# Designing an antibody against PqqD

The target is coenzyme PQQ synthesis protein D (PqqD) from Cyanophyceae. Its binding site is largely helical, with a hydrophobic patch bordered by charged and polar side chains.

Target sequence: MISDNSLIVAKKEQVSSALAGEAVILNLESGVYYGLNPVGASIWNLIQKSTSVREIRDAILEEYNVDFDQCDRDVKALLEQLQDQGMIEVQHETAA

Starting antibody Fv: VH: QVQLVQSGAEVKKPGASVKVSCKASGYGSDQYNANWVRQAPGQGLEWMGEILFLFDQAYYDEKFQGRVTMTRDTSISTAYMELSRLRSDDTAVYYCARDDDSDDRSLAYWGQGTTVTVSS VL: DIQMTQSPSFLSASVGDRVTITCRASQSISNYLAWYQQKPEKAPKRLIYKASTLDSGVPSRFSGSGSGTEFTLTISSLQPEDFATYYCQQSYSYPFTFGQGTKLEIK

Modelled complex:
């Protein structure tokens, strides 16, 4: 389960480009393309280096006019989807 | 409180498609993600998938992959679920449901359900 | 996929009884477990989320407990309106699977 202190980074085996504010990502291992809308593309750009979930959420809140609760839920949900598709690495904080 | 109102009952033949709508109203109604859950007659609840409104991205249960499409139109606070290549075992009540600001993504709000009957 | 197994599948009880329904996950789901009540011809209603947090407007006779793989829903003094089917659901990881349900009937 992804939490605020989890560290997120895009896996290296991918190539991406921007198109009209959106991101198109090719997973070089699977040969599959993925698309992200402009808000999702902003997250993809942030996670090119190791970035905490809190930092990602705060950046989206600052850039877009979205509700905190929506942003918190949807950012975490998107990251879970990207993890399930093998596009990111997630480092969980040491368990309490 | 958020209210979810779904489109009316559908009768379909095998091989057809069905598109169910789910309109949300109430304070904050377009901020919660839509989930779709179905229930065949006399059976339990079956989770089908979720669409993330902020990202316009959906995740589908594997058993529906390739036959289901979940979309949304934020301008009218409406989620859609389309199921194609219908079979008789797709006969069920289809619910839309939304999470809330609880941090576990459980389903706080439910539509009234849409009965889809698939018969020859 | 995480499998959710409820027991019992059927339960007969009298008004005033204390009732316990269990839900077992095939792997740890922390506290990402919700309980729903469904009456005939009606949509489900969330009762409990995060394993033990009572939803708004739910009577205090309902309680939830557990974490990890074992969870319980308890009704401390059964009322006539509590006869229904109860489902657990995990929201720890996709897909968000339901248990098969427990039908609670009047004795």
């Amino acid at each position: 389960m992804i939490s605020d202190n989890s560290l997120i980074v895009a896996k290296k085996e991918q190539v991406s480009s921007a198109l009209a504010g959106e991101a198109v990502i090719l997973n070089l291992e699977s040969g599959v393309y993925y698309g992200l809308n402009p808000v999702g593309a902003s997250i993809w750009n942030l996670i090119q280096k190791s970035t905490s979930v809190r930092e990602i959420r705060d950046a989206i809140l600052e850039e877009y006019n979205v509700d905190f609760d929506q942003c918190d839920r949807d950012v975490k949900a998107l990251l879970e989807q990207l993890q399930d598709q093998g596009m990111i690495e997630v480092q969980h904080e040491t368990a309490a | 409180q958020v209210q979810l109102v779904q489109s009316g009952a559908e009768v379909k033949k095998p091989g057809a498609s069905v598109k169910v709508s789910c309109k949300a109203s109430g304070y904050g109604s377009d901020q919660y993600n839509a989930n779709w859950v179905r229930q065949a007659p006399g059976q339990g609840l079956e989770w089908m998938g979720e669409i993330l409104f902020l990202f316009d991205q959906a995740y589908y249960d594997e058993k529906f992959q390739g036959r289901v499409t979940m979309t949304r139109d934020t301008s009218i606070s409406t989620a859609y679920m389309e199921l194609s290549r219908l079979r008789s075992d797709d006969t069920a009540v289809y619910y839309c449901a939304r999470d809330d600001d609880s941090d576990d993504r459980s389903l706080a709000y439910w539509g009234q359900g849409t009965t889809v009957t698939v018969s020859s | 996929d995480i499998q959710m197994t409820q027991s019992p599948s059927f339960l007969s009880a009298s008004v005033g009884d204390r009732v316990t329904i269990t839900c077992r996950a095939s792997q740890s789901i922390s506290n990402y477990l919700a309980w729903y009540q469904q009456k005939p011809e009606k949509a489900p209603k969330r009762l409990i989320y995060k394993a033990s947090t009572l939803d708004s407007g739910v009577p205090s006779r309902f309680s939830g407990s557990g974490s990890g793989t074992e969870f319980t829903l308890t009704i401390s003094s059964l009322q006539p309106e509590d006869f229904a089917t109860y489902y657990c659901q995990q929201s720890y990881s996709y897909p968000f699977t339901f248990g098969q349900g427990t039908k609670l009937e009047i004795k």

All structures and binding effects here are computed estimates that experiments would have to confirm. Antibody residues carry the label VH or VL and are numbered sequentially along each chain; unlabelled residues belong to the target. Each candidate is made from the baseline, the best design so far, and compared with it.

## 1. VL Y94I

Q: Can isoleucine replace this CDR-L3 tyrosine?

A: The candidate ranks worse and is dropped. Isoleucine still rests against Q81 but cannot keep tyrosine's hydrogen bond to it, which may matter in this setting. VH Q31 also loses contact with Q70.

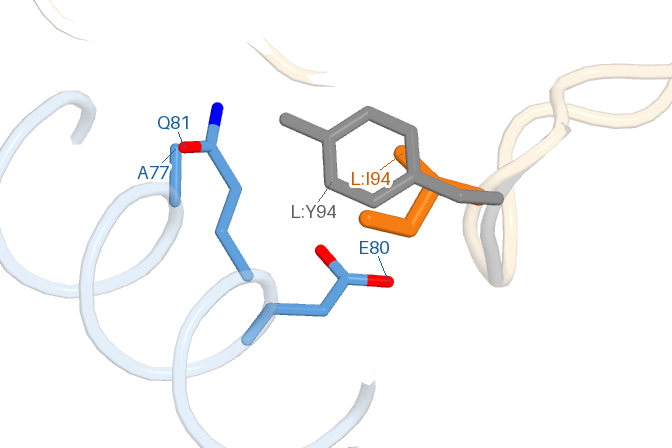
VL Y94I beside A77, E80 and Q81, with the old side chain gray, the new one orange and target residues blue. In every panel, a dashed line is a polar contact in that particular model; the description keeps to bonds found in a majority of the models.

## 2. VH L54R

Q: What does arginine do at this CDR-H2 position?

A: Predicted binding is far weaker, so leucine stays. Leucine lies against V39 and D74 while its backbone hydrogen-bonds to N37 and D74. The variant cannot be placed reliably, but a long, charged side chain probably suits nonpolar V39 poorly.

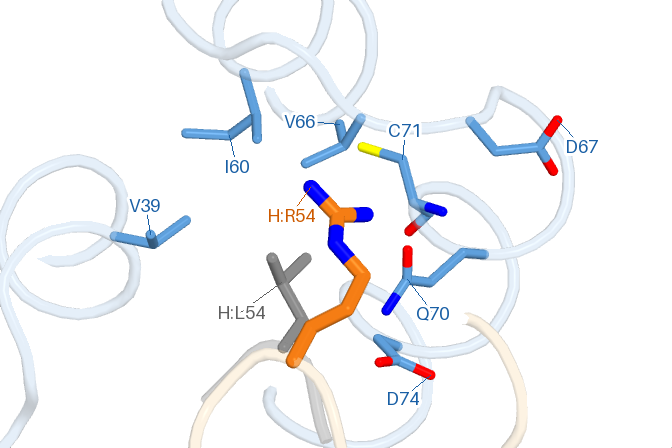
VH L54R overlaid on the baseline pose, near V39, V66 and D74.

## 3. VH D56T, VH D99R and VL Y32F

Q: What follows from changing CDR-H2, CDR-H3 and CDR-L1 together?

A: The trio ranks far worse and is discarded. In the baseline, VH D56 grazes N37, VH D99 forms a salt bridge with R73, and VL Y32 contacts M1. Arginine facing R73 could be repelled, but the new arrangement is uncertain and no mutation is tested alone.

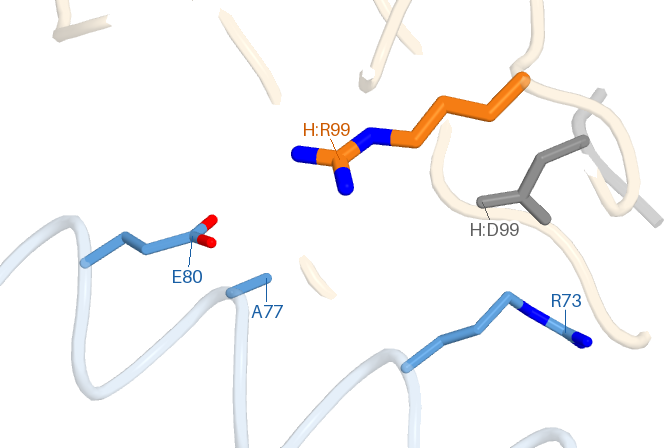
VH D99R with R73, A77 and E80.

## 4. VH L52Y

Q: How does an aromatic ring fare in place of this CDR-H2 leucine?

A: It is expected to hurt greatly and is not kept. Leucine nestles against A77 and L78. Tyrosine may be too bulky there, although no dependable model of the complex emerges.

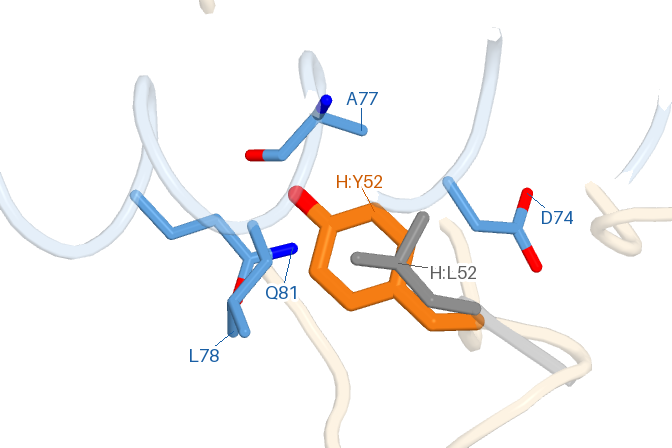
VH L52Y overlaid on the baseline pose, near A77, L78 and Q81.

## 5. VH A58I

Q: What if this CDR-H2 alanine grows into isoleucine?

A: Predicted binding is about the same, and the baseline stands. Either residue only brushes Q81. Elsewhere, VH Q31 and VH N33 gain hydrogen bonds to D67 and Q70 respectively, perhaps offsetting the contacts that VH Q31 and VH Y32 lose with R73.

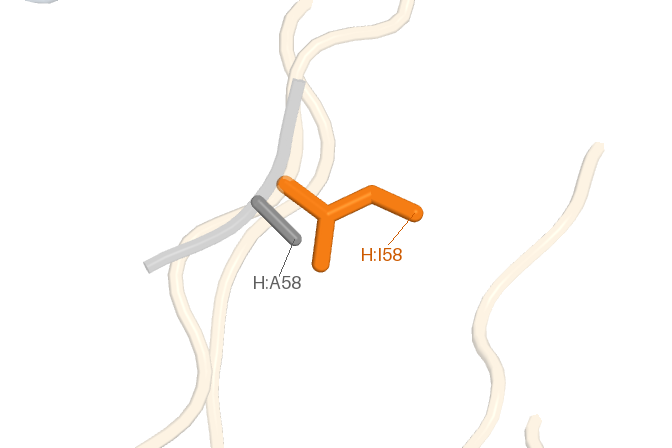
VH A58I, with no target residue close enough to draw.

## 6. VH L54E and VH F55Y

Q: Can these CDR-H2 neighbours become more polar?

A: The pair ranks far worse and is set aside, its binding geometry unresolved. VH F55 normally sits among V39, G40, I43, D74, V75 and L78. Burying a hydroxyl there could be costly, as could replacing the leucine beside D74 with another acid.

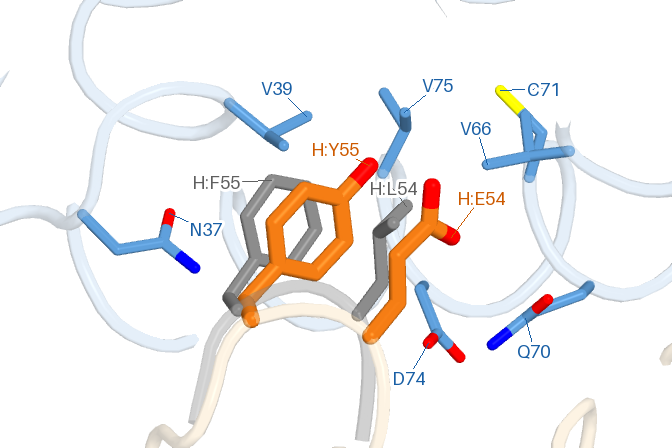
VH L54E and VH F55Y overlaid on the baseline pose, near N37, V39 and D74.

## 7. VL Y94N

Q: Would a small polar residue serve in CDR-L3?

A: Predicted binding is weaker, so tyrosine remains. Asparagine scarcely reaches Q81 and D84, giving up both the packing and the hydrogen bond with Q81. New contacts elsewhere, including hydrogen bonds from VH E50 to Q81 and VH Q57 to Y34, apparently do not compensate.

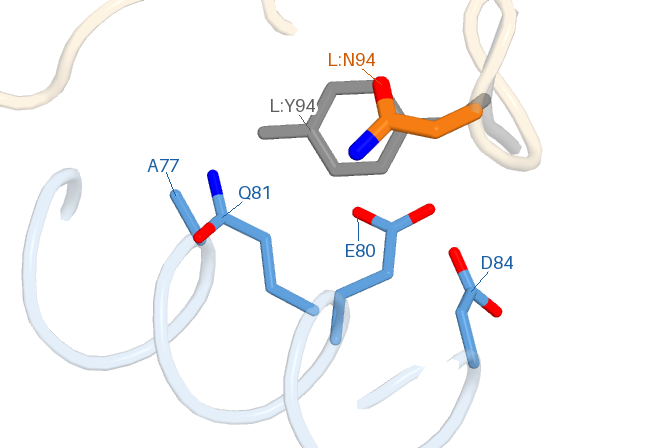
VL Y94N with E80, Q81 and D84.

## 8. VH L52N, VH F55L and VH D101T

Q: What happens when two CDR-H2 hydrophobes change and CDR-H3 loses an acid?

A: The candidate ranks far worse and is rejected. Threonine removes a like charge near D69, but the other mutations alter the residues covering A77, L78 and V39. Lost hydrophobic packing is plausible, though there is no trustworthy structure to show it.

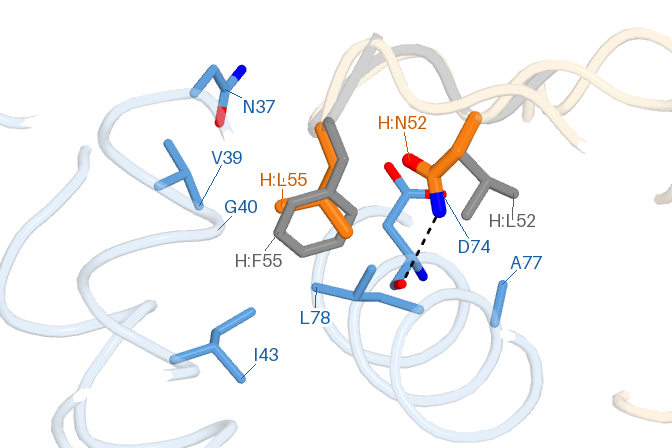
VH L52N and VH F55L with V39, I43, A77 and L78.

## 9. VH Q31Y

Q: Does tyrosine suit this CDR-H1 position?

A: It is expected to hurt badly, so glutamine stays. Glutamine touches D67 and Q70, and its backbone hydrogen-bonds to R73. A rigid ring may fit this polar edge poorly, but the variant's placement is uncertain.

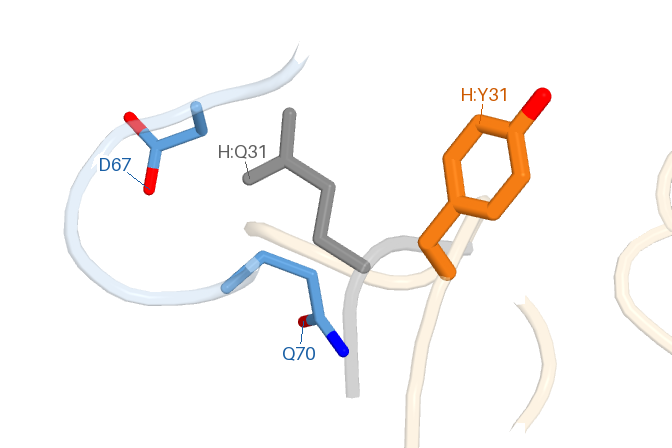
VH Q31Y with D67 and Q70.

## 10. VH L54Q

Q: How does an uncharged polar residue compare with this CDR-H2 leucine?

A: Predicted binding is far weaker, and the baseline holds. No clear binding mode emerges. Since both glutamine and arginine fare poorly, the spot beside V39 and D74 seems to favor leucine's shape or nonpolar character.

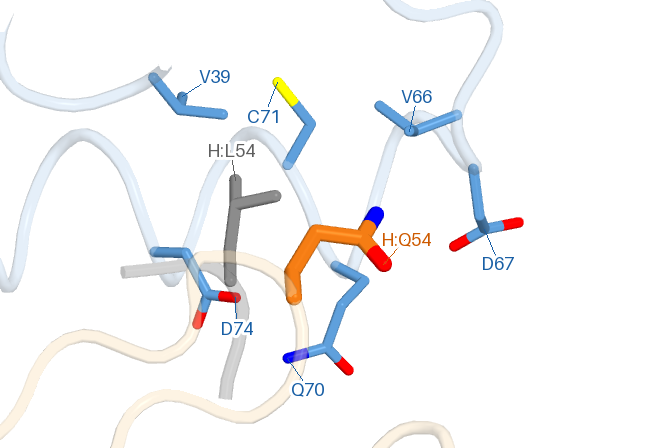
VH L54Q with V39, V66 and D74.

## 11. VH N33D, VH F55Y and VL S91G

Q: What comes of adding an acid to CDR-H1, a hydroxyl to CDR-H2 and a glycine to CDR-L3?

A: The combination ranks far worse and is dropped. VH N33 hydrogen-bonds to D74, which aspartate might repel, and tyrosine again brings polarity to the hydrophobic patch. VL S91 has no lasting target contact. Without a reliable structure, the cause stays open.

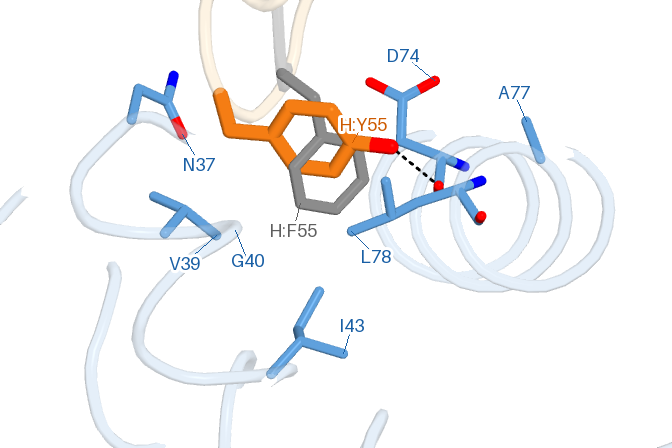
VH F55Y with V39, I43, D74 and L78.

## 12. VH Q57A, VL Y32L and VL Y94I

Q: What if CDR-H2, CDR-L1 and CDR-L3 each take a smaller, aliphatic residue?

A: This candidate ranks better and becomes the baseline. VL I94 loses tyrosine's hydrogen bond to Q81 but lies against E80, Q81 and D84, with a backbone hydrogen bond to E80. VL L32 retains little contact with M1, and VH A57, like the glutamine before it, only skims the target. VH E50 and VH L52 gain contacts with Q81.

VL Y94I alone ranks worse, so its effect may depend on its companions, or they may outweigh it.

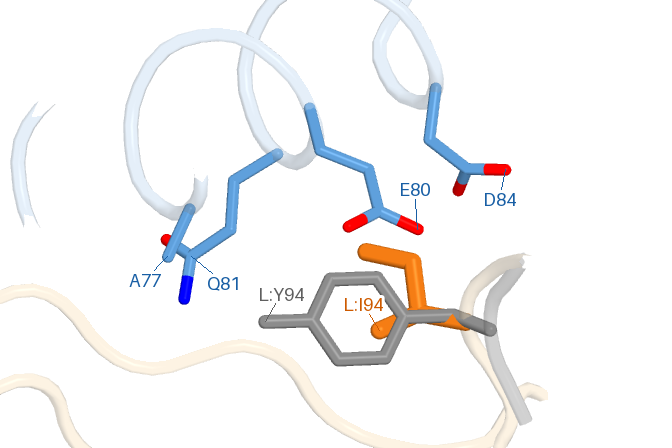
VL Y94I with E80, Q81 and D84.

## 13. VH N33R and VH F55L

Q: Can CDR-H1 take an arginine while CDR-H2 gives up a ring?

A: Predicted binding is far weaker, and neither mutation is kept. Arginine could in principle pair with D74, asparagine's partner, but the complex cannot be modelled with confidence. Leucine may underfill phenylalanine's place among V39, I43 and L78, or arginine may crowd the site.

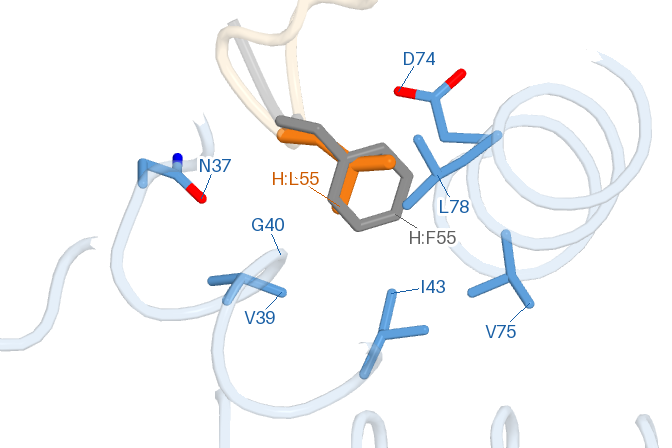
VH F55L with V39, I43, V75 and L78.

## 14. VH A58I

Q: What does this CDR-H2 mutation do on the present baseline?

A: Here it is expected to help, and it is carried forward. Alanine and isoleucine both merely graze Y34 and Q81, so the contacts explain neither the gain nor the difference from candidate 5.

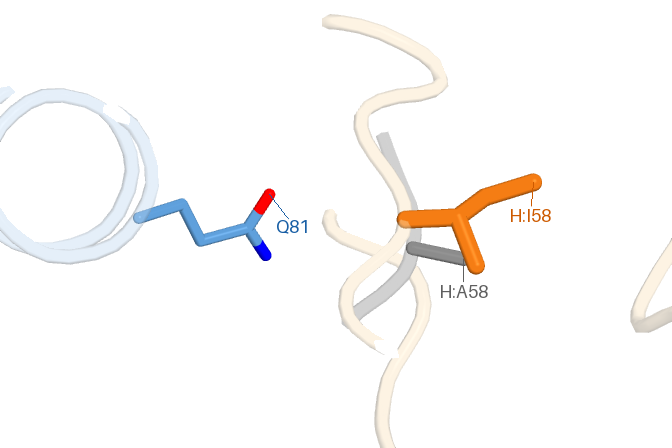
VH A58I with Q81.

## 15. VH Y59R

Q: How does a positive charge fare in place of this CDR-H2 tyrosine?

A: It ranks worse, so tyrosine stays. The ring lies against Q81 and D84, with a hydrogen bond to D84. Arginine instead contacts A77 and Q81 and forms a salt bridge with E80, while VH E50 and VH L52 lose hold of Q81. Those losses may outweigh both this bridge and another gained between VH D99 and R73.

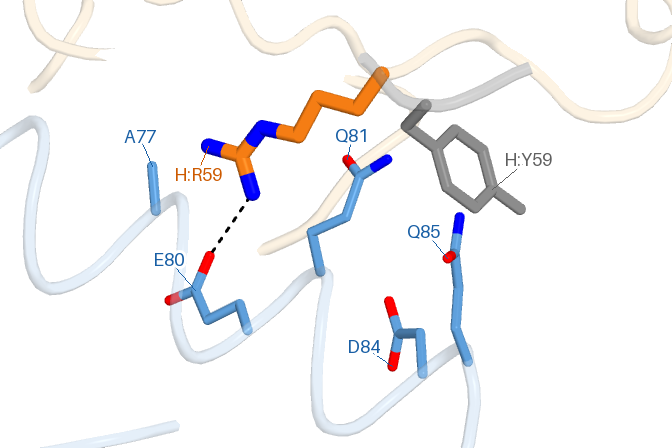
VH Y59R with A77, E80, Q81 and D84.

## 16. VH F53I and VL L32R

Q: What about isoleucine in CDR-H2 together with arginine in CDR-L1?

A: Predicted binding is stronger, and both mutations join the baseline. Where leucine hardly reaches M1, VL R32 rests against it and forms a salt bridge with E80. VH I53 gives up phenylalanine's faint contact with N37. VL S93 gains a hydrogen bond to D84, while those from VH N33 to D74 and VH Y59 to D84 disappear. The new charge pair is a plausible contributor, but neither mutation is tested alone.

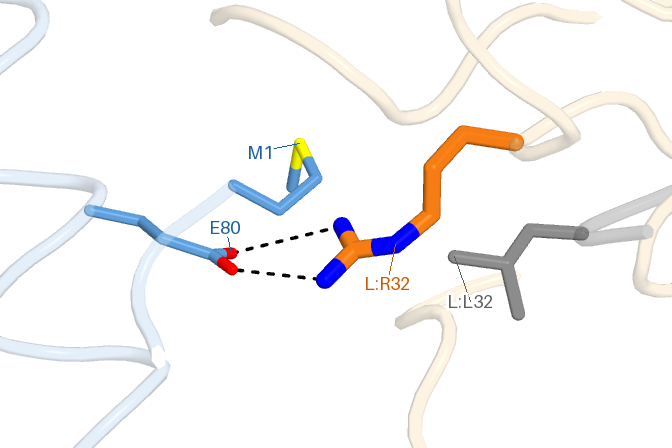
VL L32R with M1 and E80.

## What PqqD wants from a binder

Candidate 16 is the overall best and ranks far better than the start. It carries VH F53I, VH Q57A, VH A58I, VL Y32R and VL Y94I, and its interface is predicted with confidence.

Final sequence: VH: QVQLVQSGAEVKKPGASVKVSCKASGYGSDQYNANWVRQAPGQGLEWMGEILILFDAIYYDEKFQGRVTMTRDTSISTAYMELSRLRSDDTAVYYCARDDDSDDRSLAYWGQGTTVTVSS VL: DIQMTQSPSFLSASVGDRVTITCRASQSISNRLAWYQQKPEKAPKRLIYKASTLDSGVPSRFSGSGSGTEFTLTISSLQPEDFATYYCQQSYSIPFTFGQGTKLEIK

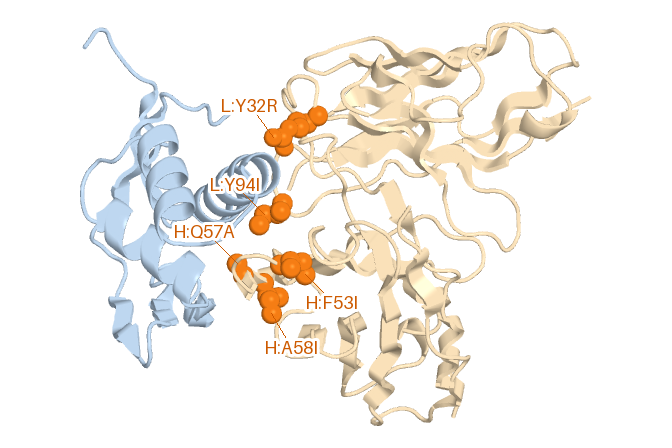
The final complex, with the target pale blue, the antibody pale orange and side chains that differ from the start as orange spheres.

The predictions favor a hydrophobic CDR-H2 core: VH L52 against A77 and L78, VH L54 against V66 and D74, and aromatic VH F55 among V39, I43, V75 and L78, with backbone hydrogen bonds to N37.

Around that core they favor complementary charges, with VH R105 and VL R32 meeting E80 and VH D101 meeting R73. VH Q31 suits the polar edge at Q70, while VH Y59 and VL I94 cover Q81 and VH E50 hydrogen-bonds to it.

They disfavor polar replacements for VH L54, tyrosine in place of VH L52 or VH Q31, and arginine in place of VH Y59. Keeping VH F55 and avoiding like charges opposite R73 or D74 also look prudent, although that evidence comes only from combined mutations.